# Mutations in a nanobody against an 8-oxo-dGTP diphosphatase

Target, a Pseudomonadota 8-oxo-dGTP diphosphatase: MCQNSYKLIKLIYSRPILYQSHEIFGSKHIEVAVLVLINHQNRVLLTQRRCDVHLPDYWEFPGGKIESEETPKQALLREIQEELAYQPSQAQAWQKIDYQYPDFSVRLHIFKEHAEQPQVHSNEQQAMQWCAITELSNQQLPPANQGIVDALMQL

Starting nanobody: QVQLQESGGGLVQPGGSLRLSCSASGSVEHISAMGWYRQALGKQRELVANITRNGRTNYIDSVKGRFTISRDNAKNMVYLQMNSLKPEDTAVYFCNAAIYVPYLDEPASQYWGQGTQVTVSS

Co-folded model of the target and the binder:
Amino acid sequence: MCQNSYKLIKLIYSRPILYQSHEIFGSKHIEVAVLVLINHQNRVLLTQRRCDVHLPDYWEFPGGKIESEETPKQALLREIQEELAYQPSQAQAWQKIDYQYPDFSVRLHIFKEHAEQPQVHSNEQQAMQWCAITELSNQQLPPANQGIVDALMQL
Amino acid sequence: QVQLQESGGGLVQPGGSLRLSCSASGSVEHISAMGWYRQALGKQRELVANITRNGRTNYIDSVKGRFTISRDNAKNMVYLQMNSLKPEDTAVYFCNAAIYVPYLDEPASQYWGQGTQVTVSS
């Protein structure tokens, strides 16, 4: 199921003659909501996809894309429920981090919640770990998530 | 802006071998995965193999055990060693580079080479 990414129904054999063709979402700005969930042991929740054949084996802070009709908080609640069966009702907006990729940019709306023993469940077969904040630099995180680590280290 | 340049295609007999190469240049530091797709005449383009920046590989079932994808991150090169080639492997092979962000189900950007023909016939 993870491999239906492109939805190419039919394709002819010719390709653009120009330099190199590329297929992108356009020159656009992508906004995501991200949860920094901290338990009573001062550990943060990270997740890792297992069935995505196109994605590196990075650990990531859980979250998802903000849809055009959602506030950042609404997107957070929807995505965390979908991924973790959890409602981060006490999450508060903490940081906004911008990251520039070659053909698009991403804005991360970072929410932070302290919860003593949050009951999270993997709904998408993703691996989960609780990582000590001081050990985050040892984890393989996507470039856009590195700014979250930097912000956590400044506390 | 990423540019991909392919080489190594050609005509080969069944059971033979070919090695495809693809170099990436330009804004390459964010590429999450590179790989090879193929398109046979009258067919849809299909993934053959890919490799992530961290070295995780994926292959379609029909090439497992015969094809090996590898990469050299320092040179931004990816290779496809194709052994025990069969007539059904005949296709145009396209190099692909993709940028994934963790929060999207599809690649945020993709780049394609021009394609190189592989023909397996006696």

Residues are numbered sequentially along each chain, without an antibody numbering scheme. All structures, and every gain, loss or neutral effect reported here, were computed rather than measured.

The binder initially engaged the site mainly through CDR3. Its Y103 lay against target V32, V34, G63 and G64, and its I99 and V101 against target Y101 and F104. Binder Y100 met the target loop at H54 and L55. Each mutant was compared with the working design, the best one up to that point.

## Y100→R, V101→Q and L104→E

This variant was predicted to lose affinity. No reliable pose emerged. The original CDR3 residues had covered target H54, L55, Y101, F104, I30 and K65, a largely nonpolar surface that the polar replacements probably suited poorly.

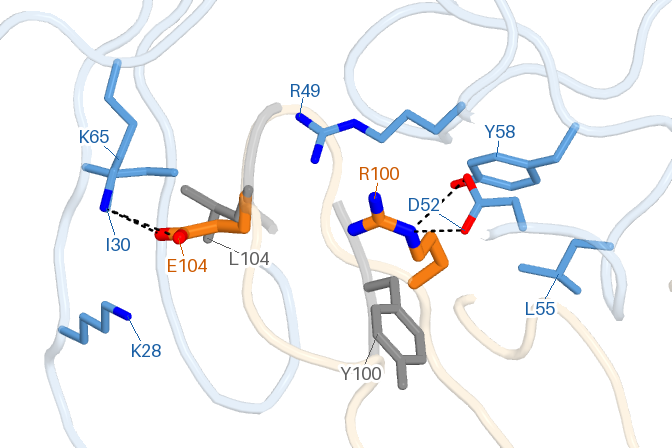
Y100→R and L104→E near target I30, L55 and K65, with old side chains gray, new ones orange and target residues blue. Throughout, dashed lines are the polar contacts of just the one model drawn; the discussion ignores those that don't recur across predictions.

## R53→L, V101→A and Y111→D

Following these mutations, the modelled complex was about equally stable, and they were not kept. Binder position 53 had no persistent contact before or after. A101 still reached target Y101 and F104, while binder D111 lost the hydrogen bond to target D103, which therefore seemed dispensable.

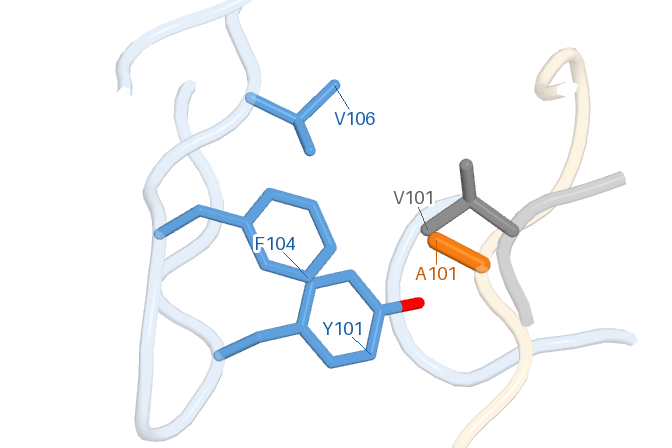
V101→A beside target Y101, F104 and V106.

## I99→Y and Y100→P

The model indicated essentially unaltered binding, so the working design stood. Binder Y99 traded contact with target F104 for a hydrogen bond to target D103. Binder P100 lay against target L55, Y58, P142 and P143. These gains may have offset losses, including binder D105's salt bridge to target R49.

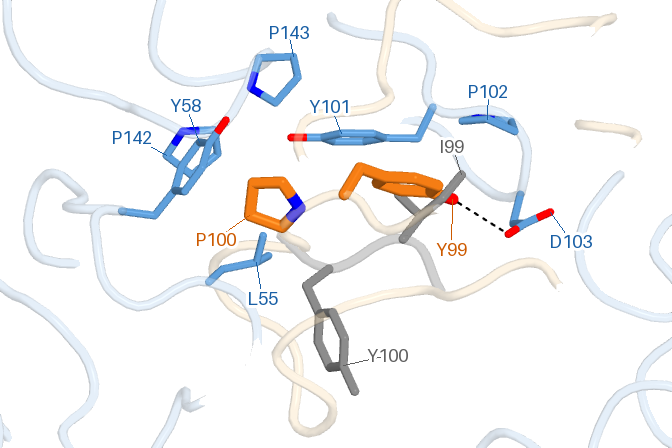
I99→Y and Y100→P among target L55, Y58, Y101 and D103.

## S32→D and Y103→D

This variant's predicted engagement with the target intensified, and it became the working design. In CDR1, D32 gained a hydrogen bond to target Y58, where serine had made no lasting contact. Binder D103 formed backbone hydrogen bonds but lost target V34 and N145 and approached the like charges of target E60 and E83. The gain may have come from D32, although neither mutation was tested alone.

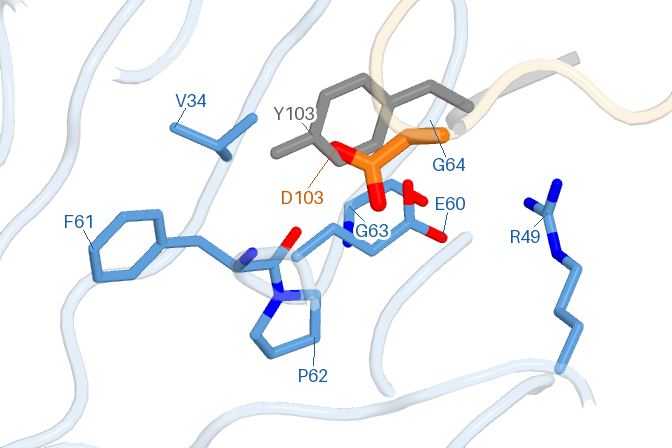
Y103→D near target V34, R49, E60 and G63.

## D103→E and S109→D

This variant was predicted to lose much of its affinity. It had no dependable pose. Binder S109 had touched target H22 and F104. The longer acid at binder position 103 may have aggravated repulsion from target E60 and E83.

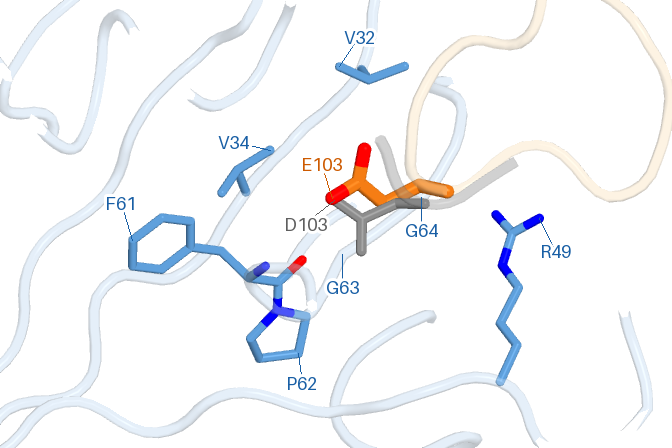
D103→E near target V32, R49 and G63.

## H30→Y and D103→Y

Following these mutations, the modelled complex was far more stable, and both were carried forward. In CDR1, Y30 added packing on target Y99 and a hydrogen bond to the target Q100 backbone. Restored binder Y103 again covered target V32, V34, G63 and G64, hydrogen-bonding to N145 and the F61 backbone. Better filling of this pocket and relief of repulsion plausibly contributed.

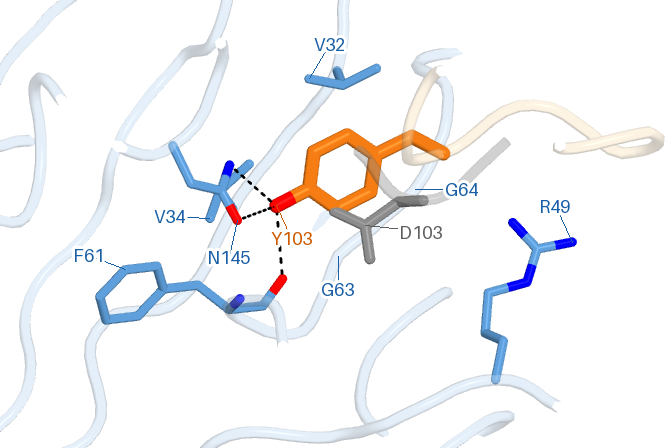
D103→Y among target V32, V34, F61 and N145.

## A33→V and A108→G

The model indicated impaired binding. Both positions, in CDR1 and CDR3, only grazed the target before and after, so their own contacts explained little. The pose shifted, and binder Y30 lost its bond to the target Q100 backbone.

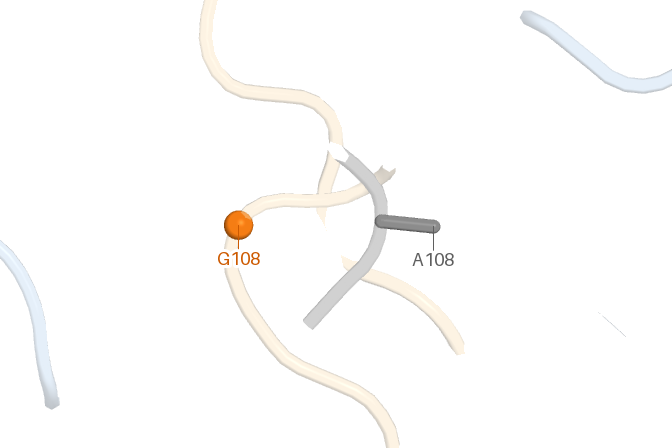
A108→G, with the old binder overlaid on the new pose and no target residue near enough to draw.

## A33→V, P107→I and A108→G

Predicted engagement intensified, and this mutant became the working design. In CDR3, I107 packed against target L55, whereas proline had touched target C2 and R49. Binder V33 now rested on target P56, and G108 remained peripheral. Only P107→I distinguished this mutant from the preceding one, so it accounted for the reversal in this background, probably through hydrophobic contact or a changed loop shape.

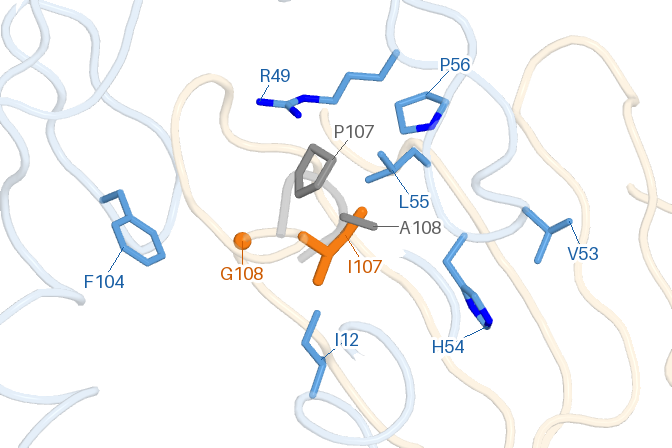
P107→I and A108→G near target R49, L55 and F104.

## D32→M and R56→H

This variant was predicted to suffer a large loss of affinity. No reliable pose was found. Binder D32 had hydrogen-bonded to target Y58, while R56 in CDR2 had bonded to the target L55 backbone and paired with target D57. Methionine is a poor hydrogen-bond partner, and histidine is shorter than arginine and mostly uncharged.

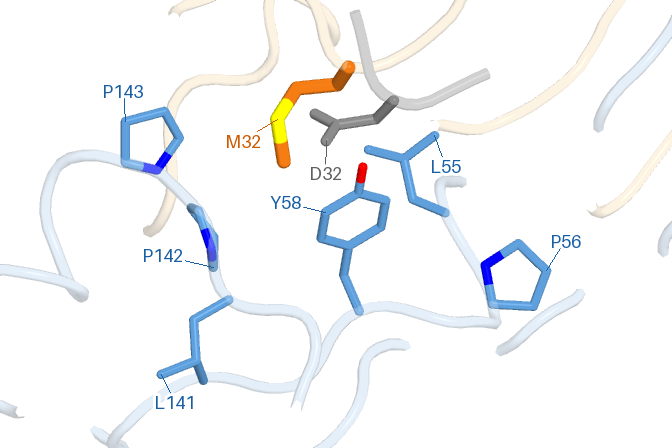
D32→M near target L55, P56 and Y58.

## V101→D and L104→F

Following these mutations, the modelled complex was much less stable. Binder D101 gained a hydrogen bond to target Y101 but placed a charge against aromatic rings, probably at a cost in desolvation. The new phenylalanine kept target I30 and exchanged target F104 for K28, as several CDR2 contacts disappeared.

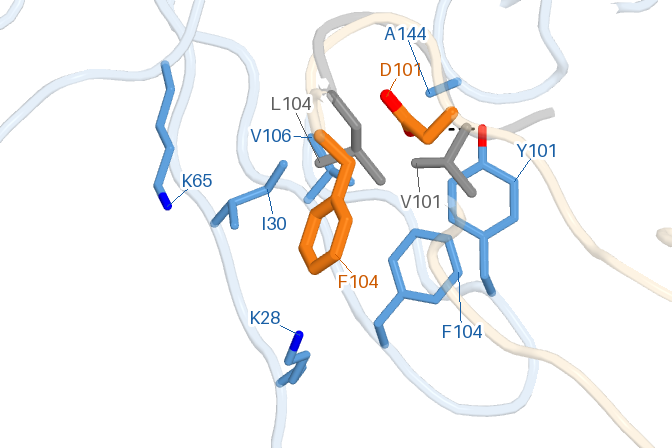
V101→D and L104→F near target K28, I30, Y101 and F104.

## R56→I and L104→F

The model indicated severely impaired binding. The phenylalanine retained leucine's partners, target I30 and F104, whereas binder I56 lost the bonds to target L55 and D57. That loss offered the clearer explanation, although L104→F had also featured in the preceding decline.

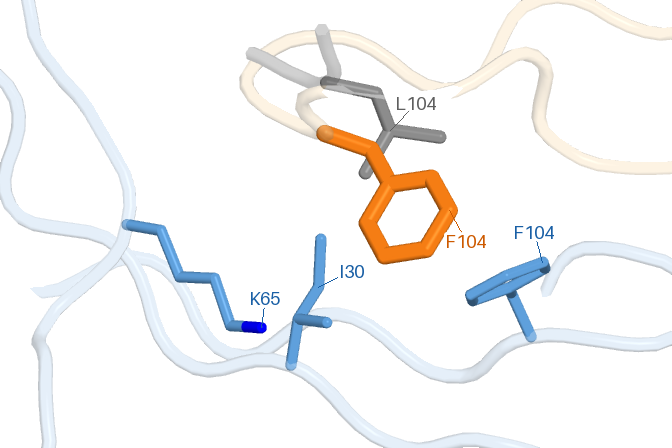
L104→F beside target I30, K65 and F104.

## N50→L and P102→H

Predicted engagement faded. In CDR2, L50 exchanged a hydrogen bond to the target V53 backbone for packing on target I9 and Y13. Binder H102 left target Y101 and A144 for L55 and Y58. Removing proline may have reshaped CDR3, and in the shifted pose binder D32 lost target Y58.

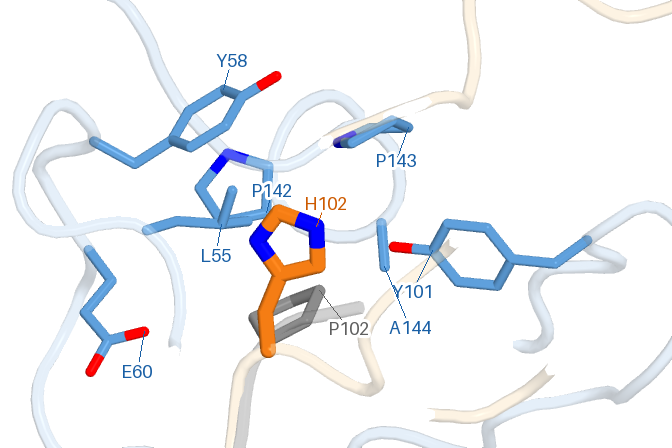
P102→H among target L55, Y58, Y101 and P142.

## D32→N and Y100→F

This variant was predicted to lose affinity sharply. Binder N32 kept the hydrogen bond to target Y58 but not the packing against it. Binder F100, lacking tyrosine's hydroxyl, lost the bond to target E60 and contact with target Y58 and P142. Either conservative change could have been costly.

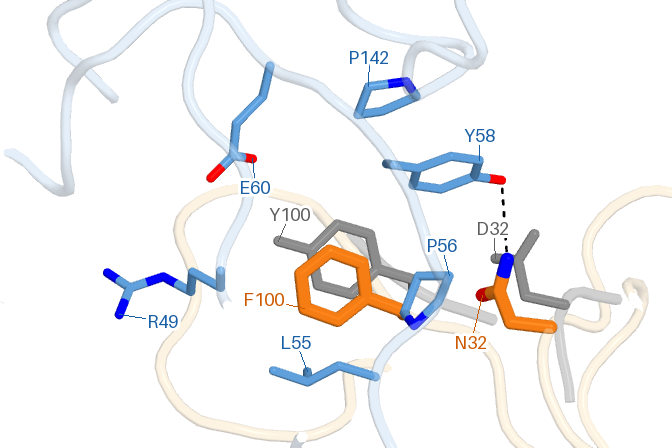
D32→N and Y100→F near target P56, Y58 and E60.

## Y30→M, N54→Y and Y103→A

Following these mutations, the modelled complex was far less stable. Binder M30 lost target Y99, and Y54 in CDR2 exchanged a bond to target D57 for contacts with target Y58, Q140 and L141. Binder A103 only skimmed the pocket that tyrosine had filled, probably a major cost.

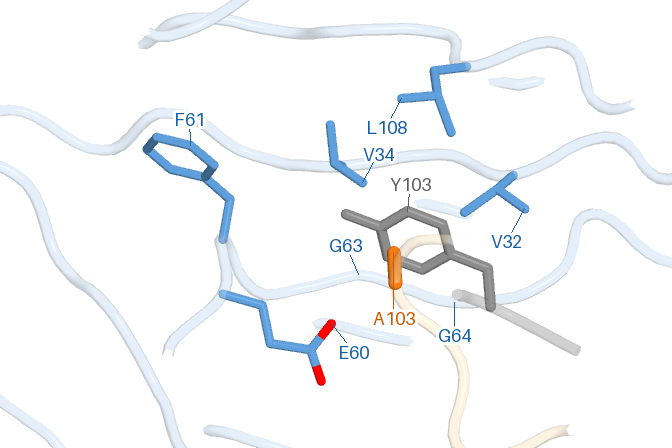
Y103→A near target V32, V34, F61 and G63.

## D32→F, Y103→L and L104→W

The model indicated greatly impaired binding. It settled on no credible pose. The binder gave up the side chains that had hydrogen-bonded to target Y58, F61 and N145, and tryptophan may have been too bulky beside target I30.

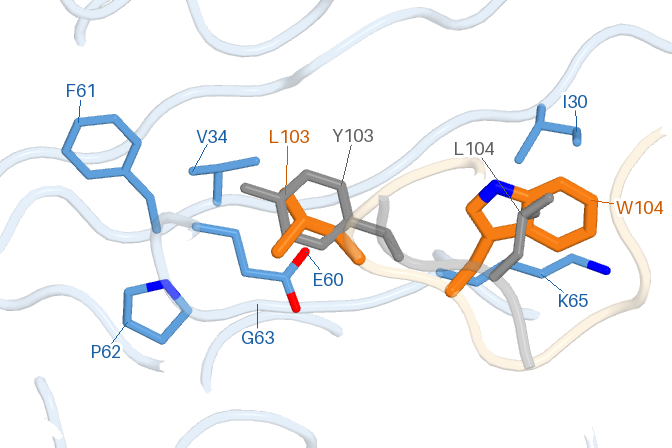
Y103→L and L104→W near target I30, V34 and F61.

## V33→I and Y100→K

Predicted engagement weakened. Binder I33 lost target P56 as the pose shifted. Binder K100 merely brushed target H54 and F104, abandoning tyrosine's packing across target L55, P56, Y58 and P142 and forming no salt bridge to E60.

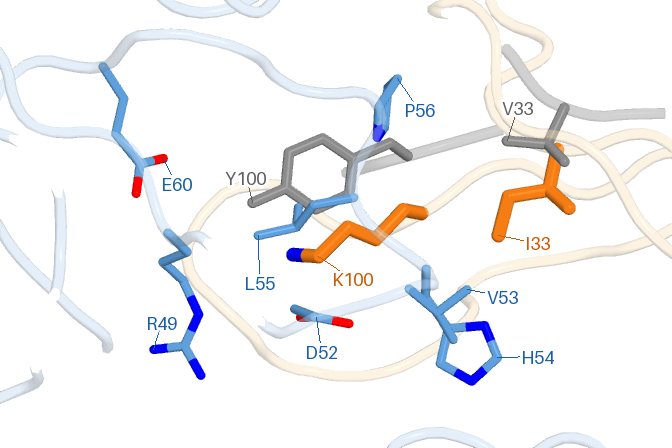
V33→I and Y100→K near target V53, H54, P56 and E60.

## Y30→L and Y100→K

This variant was predicted to lose affinity markedly. Binder L30 retained target P102 but lost target Y99 and Y101. Binder K100 touched target L55 and P56 but lay close to the positive charge of target R49, a likely source of repulsion.

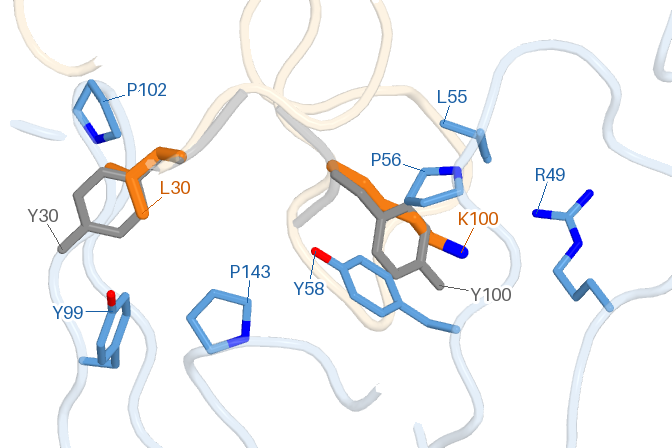
Y30→L and Y100→K near target R49, L55, Y99 and P102.

## The final design and the target's preferences

The best design carried H30→Y, S32→D, A33→V, P107→I and A108→G, and was predicted to bind far better than the starting nanobody.

Final sequence: QVQLQESGGGLVQPGGSLRLSCSASGSVEYIDVMGWYRQALGKQRELVANITRNGRTNYIDSVKGRFTISRDNAKNMVYLQMNSLKPEDTAVYFCNAAIYVPYLDEIGSQYWGQGTQVTVSS

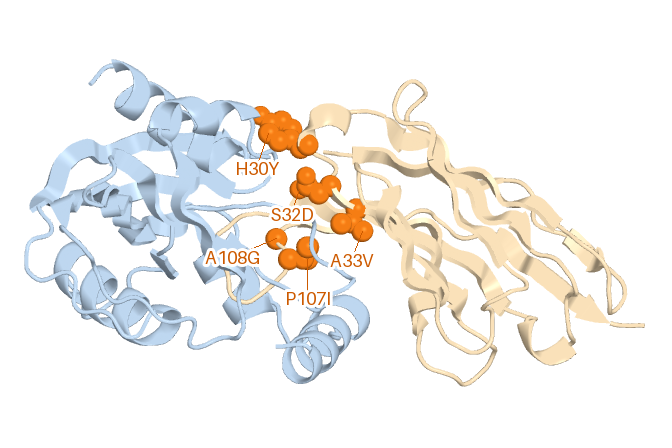
The final complex, with the target pale blue, the binder pale orange and side chains differing from the start as orange spheres.

The predictions favored tyrosine at three binder positions: 103 in the pocket at target V32, V34 and G63, 30 against target Y99 and Y101, and 100 across target L55 to Y58. Each combined ring packing with hydrogen bonding. They also favored polar partners for that target loop, with binder D32 reaching Y58, N50 the V53 backbone, and N54 and R56 reaching D57. Nonpolar side chains suited the remaining core: binder V101 and L104 against target F104, P102 against target P142, and I107 against target L55.

Mutants fared worse with a positive charge at binder position 100, a polar residue at 101, an aromatic ring at 104, or a replacement for D32 or R56. Because mutations came in groups, these preferences remained inferences, and only P107→I was isolated by a direct comparison.